Fitting a nanobody to an SCP2 domain

A methionine on one of the target's helices lies at the heart of this binding site. It offers a binder two things at once: a flexible, oily side chain to rest against and a backbone that can take a hydrogen bond. The target is an SCP2 domain-containing protein from Bacillales, possibly just one domain of it, and the binder is a 120-residue nanobody. All structures and outcomes here are computed predictions, plausible but untested by experiment.

Target sequence: MRFARPSTEEVFAMIDAALKHDPAAAKGKEGVYQFDLQGEDGGIFQMIIDENGGRAVKGAEKEPNVILILEADHFKDLVAKELNPTVAFMSGKLKIKGNMGLALKLQTLLNSVNF

Starting nanobody: QVQLVESGGALVQPGGSLRLSCAASGFTVRDYDMSWYRQAPGKEREWVAAIIKGTSRTSYEDSVKGRFTISRDDARNTVYLQMNSLKPEDTAVYYCARLDMTPDEIIYYWGQGTQVTVSS

Structure prediction before any mutation:
Amino acid sequence: MRFARPSTEEVFAMIDAALKHDPAAAKGKEGVYQFDLQGEDGGIFQMIIDENGGRAVKGAEKEPNVILILEADHFKDLVAKELNPTVAFMSGKLKIKGNMGLALKLQTLLNSVNF
Amino acid sequence: QVQLVESGGALVQPGGSLRLSCAASGFTVRDYDMSWYRQAPGKEREWVAAIIKGTSRTSYEDSVKGRFTISRDDARNTVYLQMNSLKPEDTAVYYCARLDMTPDEIIYYWGQGTQVTVSS
């Protein structure tokens, strides 16, 4: 039985709105961050950040600089601040491929977004 | 030099308790994310518990939640794992770990491990 948590698409819509509301929050975090979300309500999503700010989209629009691989439910726990990103990595819930520096910046960016 | 030395592993009966210690040298444990891992015979090393740098926040693998408690003693520069209600499934070599995540690489610092055996 599931409570009425937002869908993965809704979470990324909220991220997109947050990035557009405060483009300065993404300063210094430029890159393409891909999320390979597994399991029910999963899918491929990207955060795309450039000098003008950021946006979030469904699908693989651009070549990713870093890929984060985890279950959709764990991703939702991360953005809700119910799962610590370092713990997610230690426990094997989160796998990271590509630019580790960007992955660390993503942690800071997502922590600044209120859900 | 970074060193981690585990101790306290023993043979205990099911339902028993143990406290493991991880004495650290070469760094201040409060400044780093510290964790316990375990490795049972024929299995991969698995995460058990973590305590977050600079805080009292802890996290646990589901199978040990409510039975195990990680803690840190800043004065002794030591991390503990209190293990209660031990089960045969908890039999493993337990490792203390410091994880460094840098822009260039991920580095683990491990101790030598301490054997815990839960058997009647």

Numbering runs sequentially along each chain, with no antibody scheme, and that methionine is Met90. In the nanobody's framework, Tyr37 hydrogen-bonds to its backbone, while Trp47 lies against the target's Val87, Met90 and Ser91. The third binding loop, CDR3, reaches from the target's Phe89 across to Leu104. Each variant is built on the best design so far, called the parent.

The first replacement is T102W, at a CDR3 threonine that only grazes the target's Met100 and Leu104. The binder bearing it is predicted to stick less well than the parent. No reliable bound arrangement emerges, perhaps because the loop cannot easily accommodate so large a ring.

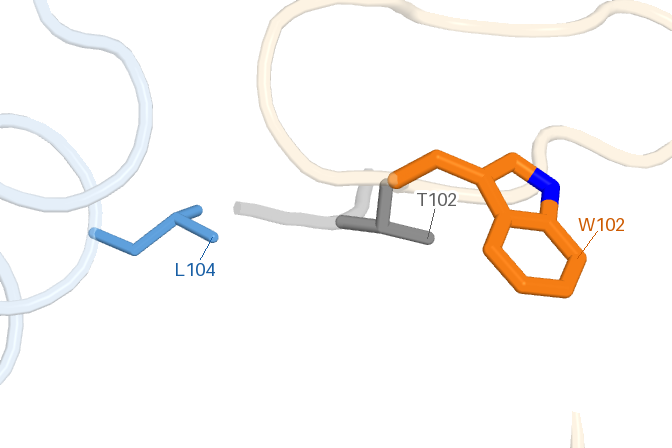
T102W laid onto the parent's pose near the target's Leu104, with the old side chain gray, the new one orange and the target blue. Only one of the repeated predictions is pictured each time, with dashes for its possible hydrogen bonds; only those that persist from model to model count as bonds in the text.

Next, A50I comes with P103H. Ala50 in CDR2 brushes the target's Val87 and Met90, while Pro103 in CDR3 rests on the target's Leu104 and shares a backbone hydrogen bond with its Gly101. The computed binding call is a large loss. The model cannot place this variant with confidence, and either larger side chain could be responsible.

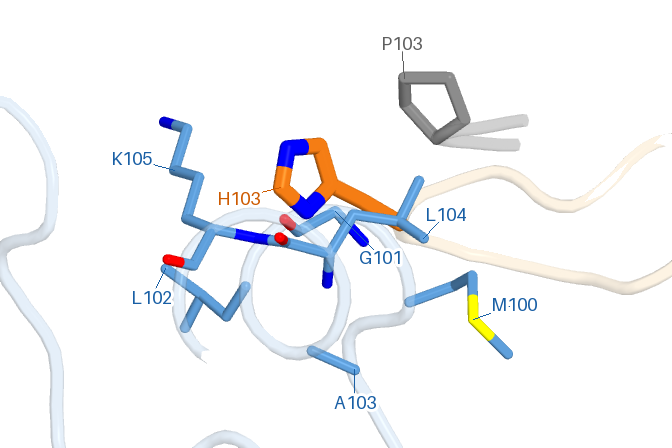
P103H laid onto the parent's pose, beside target residues Met100 through Lys105.

I106F changes a CDR3 isoleucine that lies against the target's Phe89 and Met100. Once it is introduced, the nanobody is expected to bind more tightly, and this variant becomes the parent. Phe106 keeps both partners and adds the target's Ile96 and Leu104. The binder's Met101 and Tyr108 also settle against the target's Thr86 and Phe89, respectively. The broader ring probably fills this hydrophobic patch more completely.

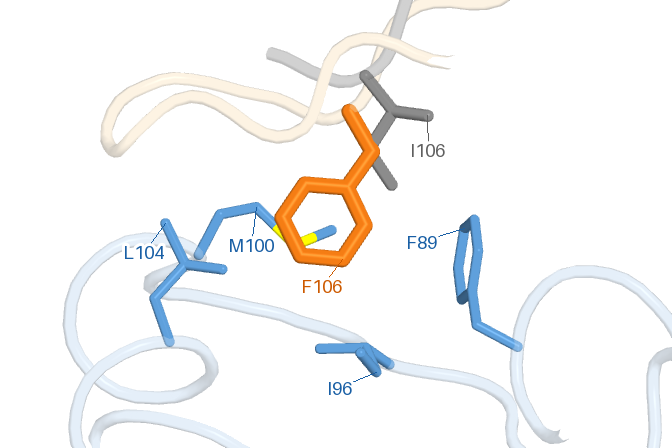
I106F among the target's Phe89, Ile96, Met100 and Leu104.

P103R replaces the proline that meets the target's Gly101 and Leu104. Modelled in complex, the variant appears to be a weaker binder. Arg103 retains the hydrogen bond, which needs only backbone atoms, but gives up the packing on Leu104. Proline's compact nonpolar ring likely suits that leucine better than a long, charged chain does.

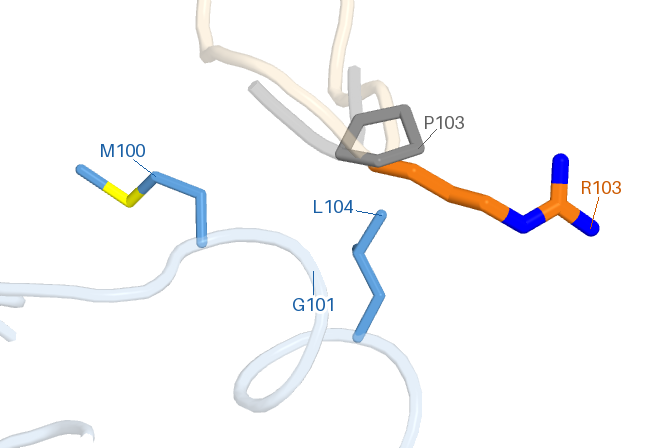
P103R beside the target's Met100, Gly101 and Leu104.

Another variant combines P103V, at the same proline, with L99H, at a CDR3 leucine nestled against the target's Phe89 and Met90. Versus the parent, its predicted binding is far weaker. It has no dependable pose. A polar histidine against two oily side chains is a plausible cause, but its effect cannot be separated from the loss of proline.

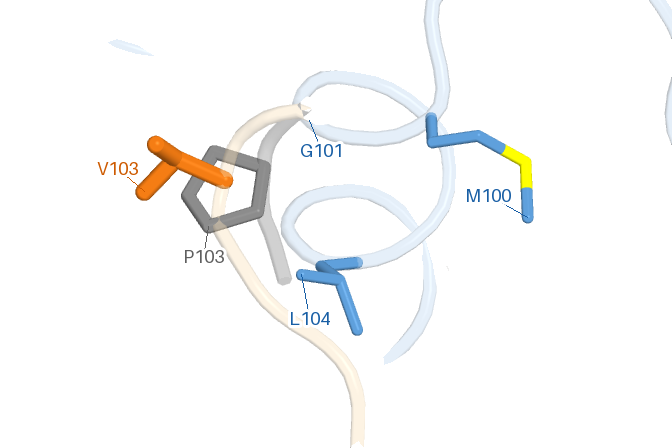
P103V near the target's Met100, Gly101 and Leu104.

F106V puts valine in place of the ring spanning the target's Phe89, Ile96, Met100 and Leu104. Our model estimates that this diminishes binding. Val106 reaches only Phe89 and Met100. The binder's Met101 shifts from the target's Thr86 to those same residues, and its Tyr108 lets go of Phe89. Valine seems too short to cover the patch.

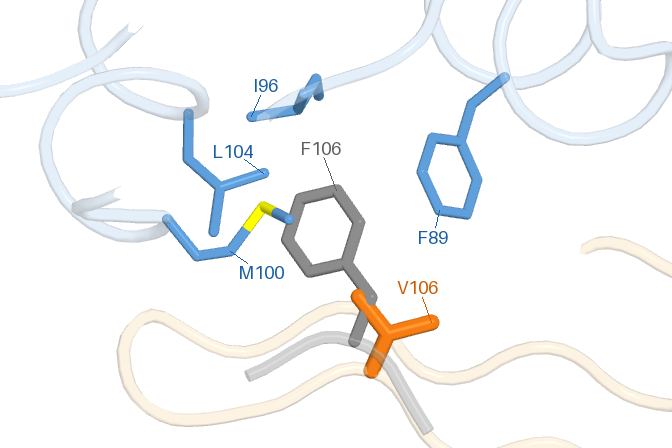
F106V among the target's Phe89, Ile96, Met100 and Leu104.

Y108I alters the CDR3 tyrosine that leans on the target's Phe89. The resulting binder is predicted to hold the target less firmly than the parent. Ile108 makes no lasting contact, which suggests that hydrophobicity alone is not enough and that the reach or flat face of a ring matters.

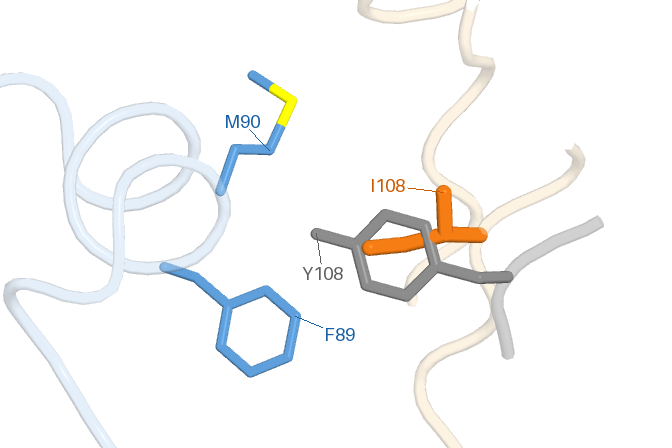
Y108I beside the target's Phe89 and Met90.

A50D places aspartate where the binder's alanine lightly touches the target's Met90. The modelled call is a heavy loss of binding, and no convincing complex forms. A carboxylate here would probably have to shed water in a tight, nonpolar space with nothing to offset its charge.

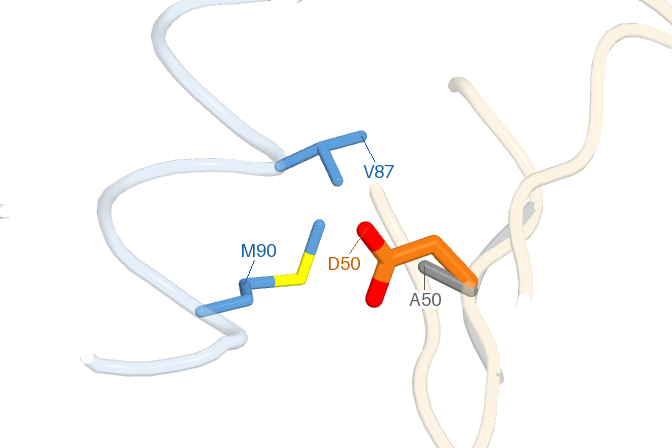
A50D laid onto the parent's pose, by the target's Val87 and Met90.

L99D exchanges the leucine lying on the target's Phe89 and Met90 for aspartate. With it in place, the nanobody becomes a much weaker binder in the prediction. Its position on the target is uncertain. Like the variant containing His99, it fits the idea that this spot needs a nonpolar side chain.

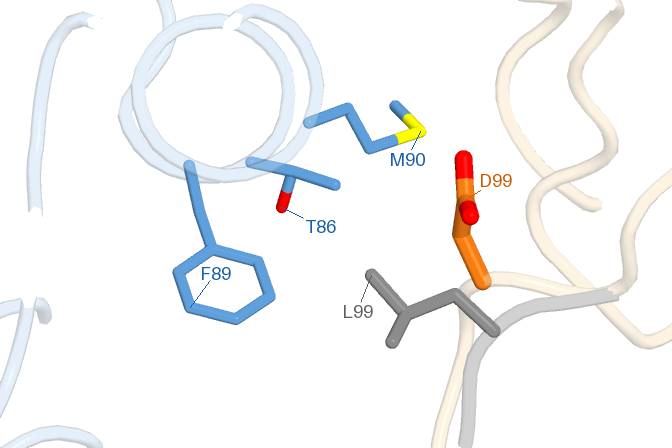
L99D laid onto the parent's pose, by the target's Thr86, Phe89 and Met90.

D104Y replaces a CDR3 aspartate that just skims the target's Met100. Modelled with the target, this variant appears to bind more strongly, and it is carried forward as the parent. Tyr104 also just skims Met100, so the contacts do not explain the gain.

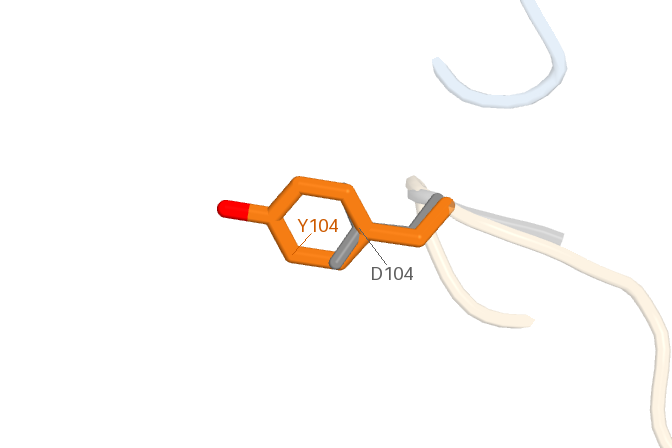
D104Y, with no target residue close enough to be drawn.

I52L and R57S arrive together in CDR2. Ile52 has only glancing contact with the target's Asn84 and Val87, and Arg57 has no consistent partner on the target. Against the parent, computed binding is stronger, so both replacements are kept. Leu52 now sits against the target's Thr86 and Val87, while Ser57 remains unengaged. Leucine branches farther from the backbone and may fit this helix better, though neither replacement is tested alone.

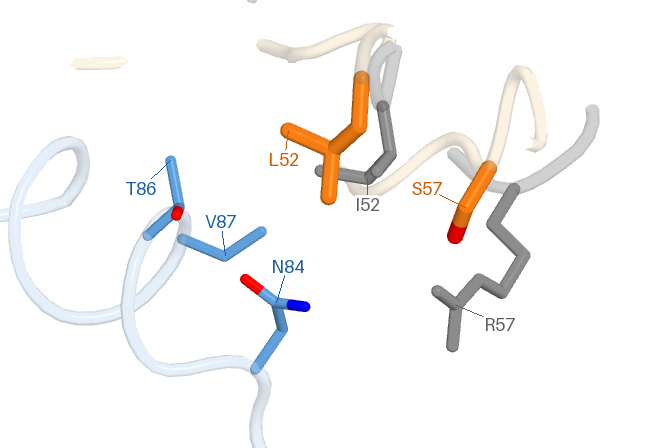
I52L and R57S with the target's Asn84, Thr86 and Val87.

M34L changes a CDR1 methionine in marginal contact with the target's Met90. Our model estimates that binding is about the same, and the parent stays. Leu34 has no persistent contact with the target, so this position probably contributes little directly.

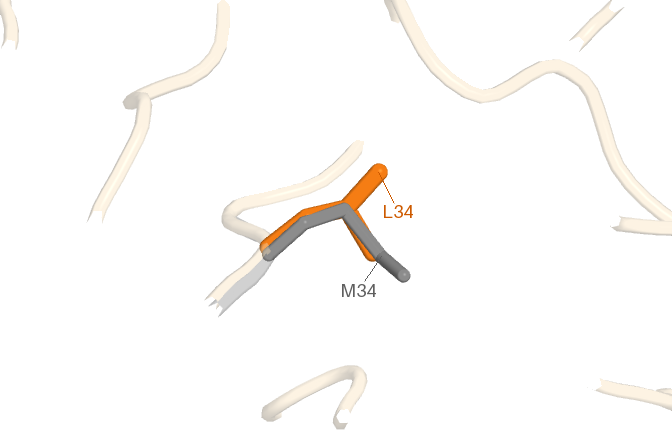
M34L, with no target residue near enough to show.

F106W returns to the phenylalanine set among the target's Phe89, Ile96, Met100 and Leu104. The binder bearing tryptophan is expected to stick less well than the parent. Trp106 keeps all those partners and adds the target's Ala103, so the contacts alone do not account for the loss. With isoleucine and valine also trailing, phenylalanine may simply be closest to the size of the space.

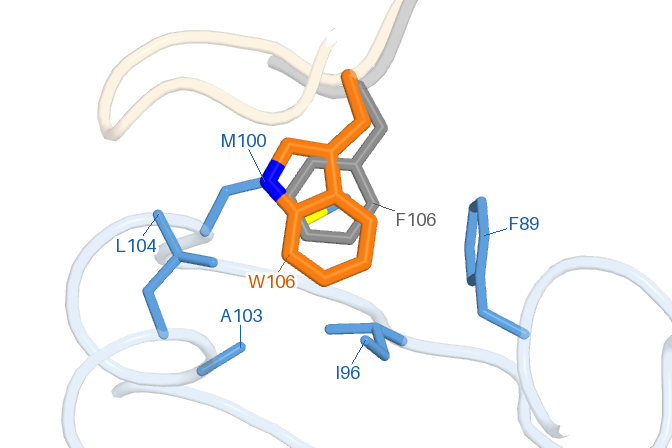
F106W among the target's Phe89, Ile96, Met100, Ala103 and Leu104.

L52Y replaces the leucine resting on the target's Thr86 and Val87. The predicted binding call is a large loss. Tyr52 keeps only Val87, and the interface rearranges. The binder's Asp33 gains a hydrogen bond to the target's Asn84 and contact with Val87, and its Tyr37 presses on the target's Met90. However, the binder's Trp47 and Ser59 lose Val87, and its Pro103 loses the hydrogen bond to the target's Gly101. The larger ring seems to push the nanobody out of its seat.

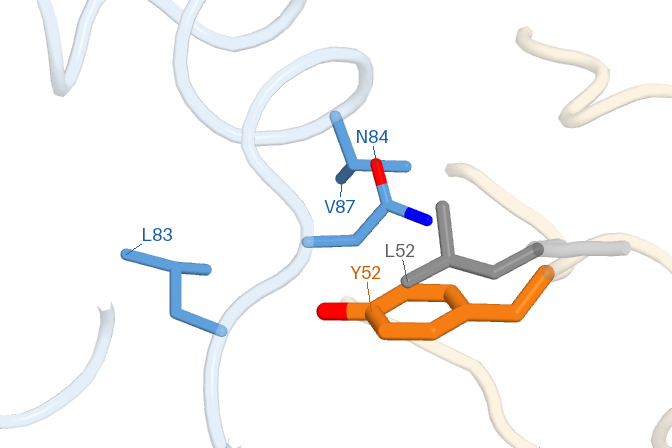
L52Y, with the parent laid onto the new pose, near the target's Leu83, Asn84 and Val87.

A50I now comes alone, in a parent whose Ala50 sits directly against the target's Met90. Once it is introduced, modelled binding becomes far weaker, with no trustworthy pose. Isoleucine is nonpolar, so size is the likely problem. This replacement could have been enough to sink the earlier pairing with P103H, although the parent was different then.

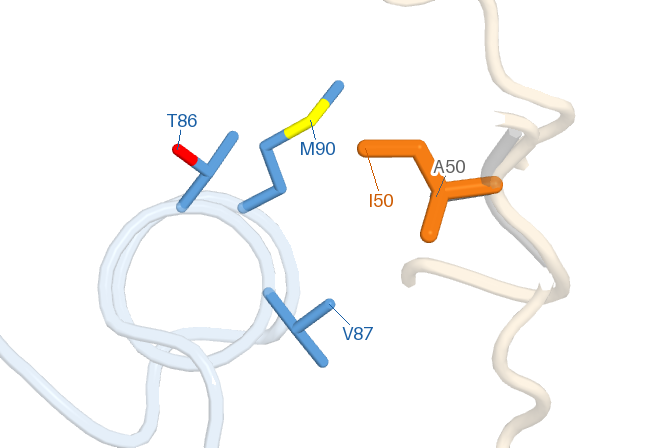
A50I beside the target's Thr86, Val87 and Met90.

Y108E substitutes glutamate for the tyrosine on the target's Phe89. In the modelled complex, the variant looks like a much weaker binder. Glu108 finds no stable partner, the binder's Leu99 also loses Phe89, and its Leu52 comes away from the target's Thr86 and Val87. Losing the ring, as with isoleucine, is probably compounded by putting a charge beside a hydrophobic surface.

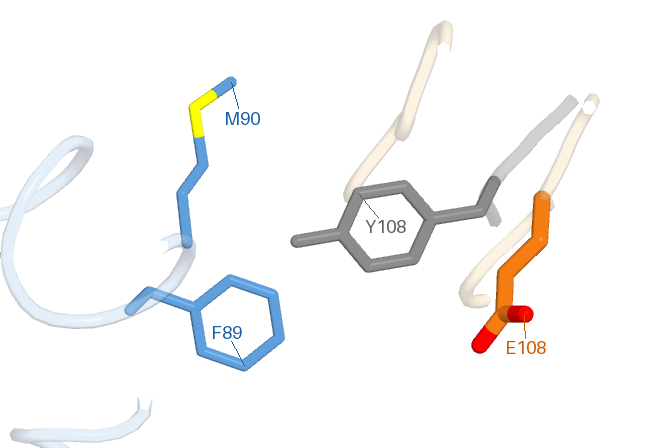
Y108E beside the target's Phe89 and Met90.

A50W puts tryptophan where the binder's alanine meets the target's Met90. Compared with the parent, predicted binding is far weaker, and the model settles on no clear placement. Aspartate, isoleucine and tryptophan differ in chemistry but are all larger than alanine, which points to a lack of room.

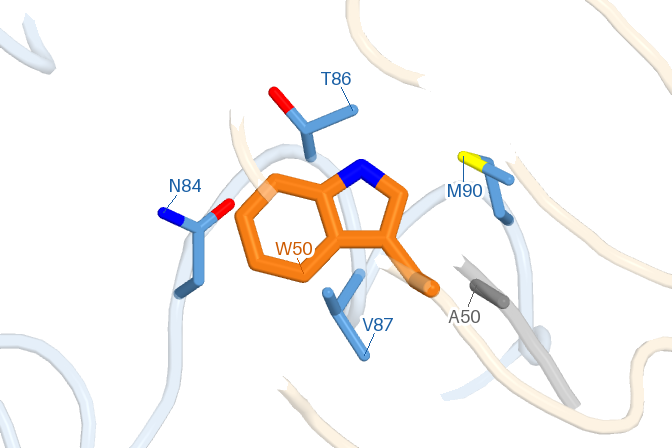
A50W near the target's Asn84, Thr86, Val87 and Met90.

The best design overall carries I52L, R57S, D104Y and I106F. It is predicted to bind far better than the starting nanobody, and its interface is modelled with confidence.

Final sequence: QVQLVESGGALVQPGGSLRLSCAASGFTVRDYDMSWYRQAPGKEREWVAAILKGTSSTSYEDSVKGRFTISRDDARNTVYLQMNSLKPEDTAVYYCARLDMTPYEFIYYWGQGTQVTVSS

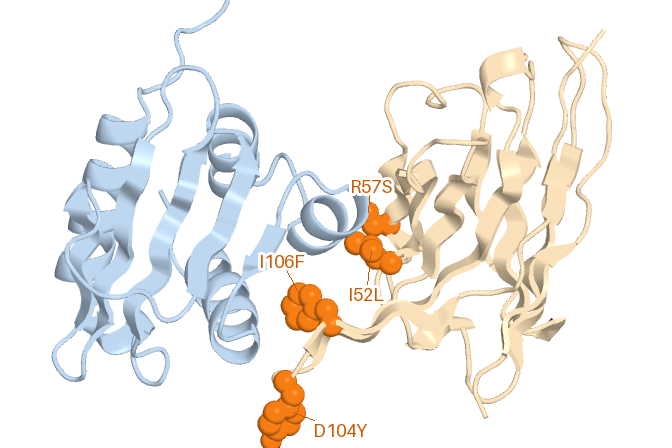
The whole final complex, with the target pale blue, the binder pale orange and the side chains that differ from the start as orange spheres.

The predictions favor a binder that covers this largely hydrophobic site with nonpolar side chains of closely matched size. The target's Met90 is surrounded by the binder's Ser35, Trp47, Ala50 and Leu99, with Tyr37 bonding to its backbone. The target's Thr86 meets the binder's Asp33, Leu52 and Met101, and its Val87 meets Trp47, Leu52 and Ser59. Among the binder positions varied here, the model prefers a tiny side chain at 50 and leucine at 99, along with leucine at 52, whose gain came together with Ser57.

Farther along CDR3, it favors phenylalanine at 106 to span the target's Phe89, Ile96, Met100 and Leu104, and tyrosine at 108 against Phe89. Proline at 103 rests on Leu104 while its backbone bonds to the target's Gly101, and tyrosine at binder position 104 helps for reasons that remain unclear. The predictions argue against charge at binder positions 50, 99, 103 and 108, against extra bulk at 50, 52 and 102, and against either shrinking or enlarging the side chain at 106.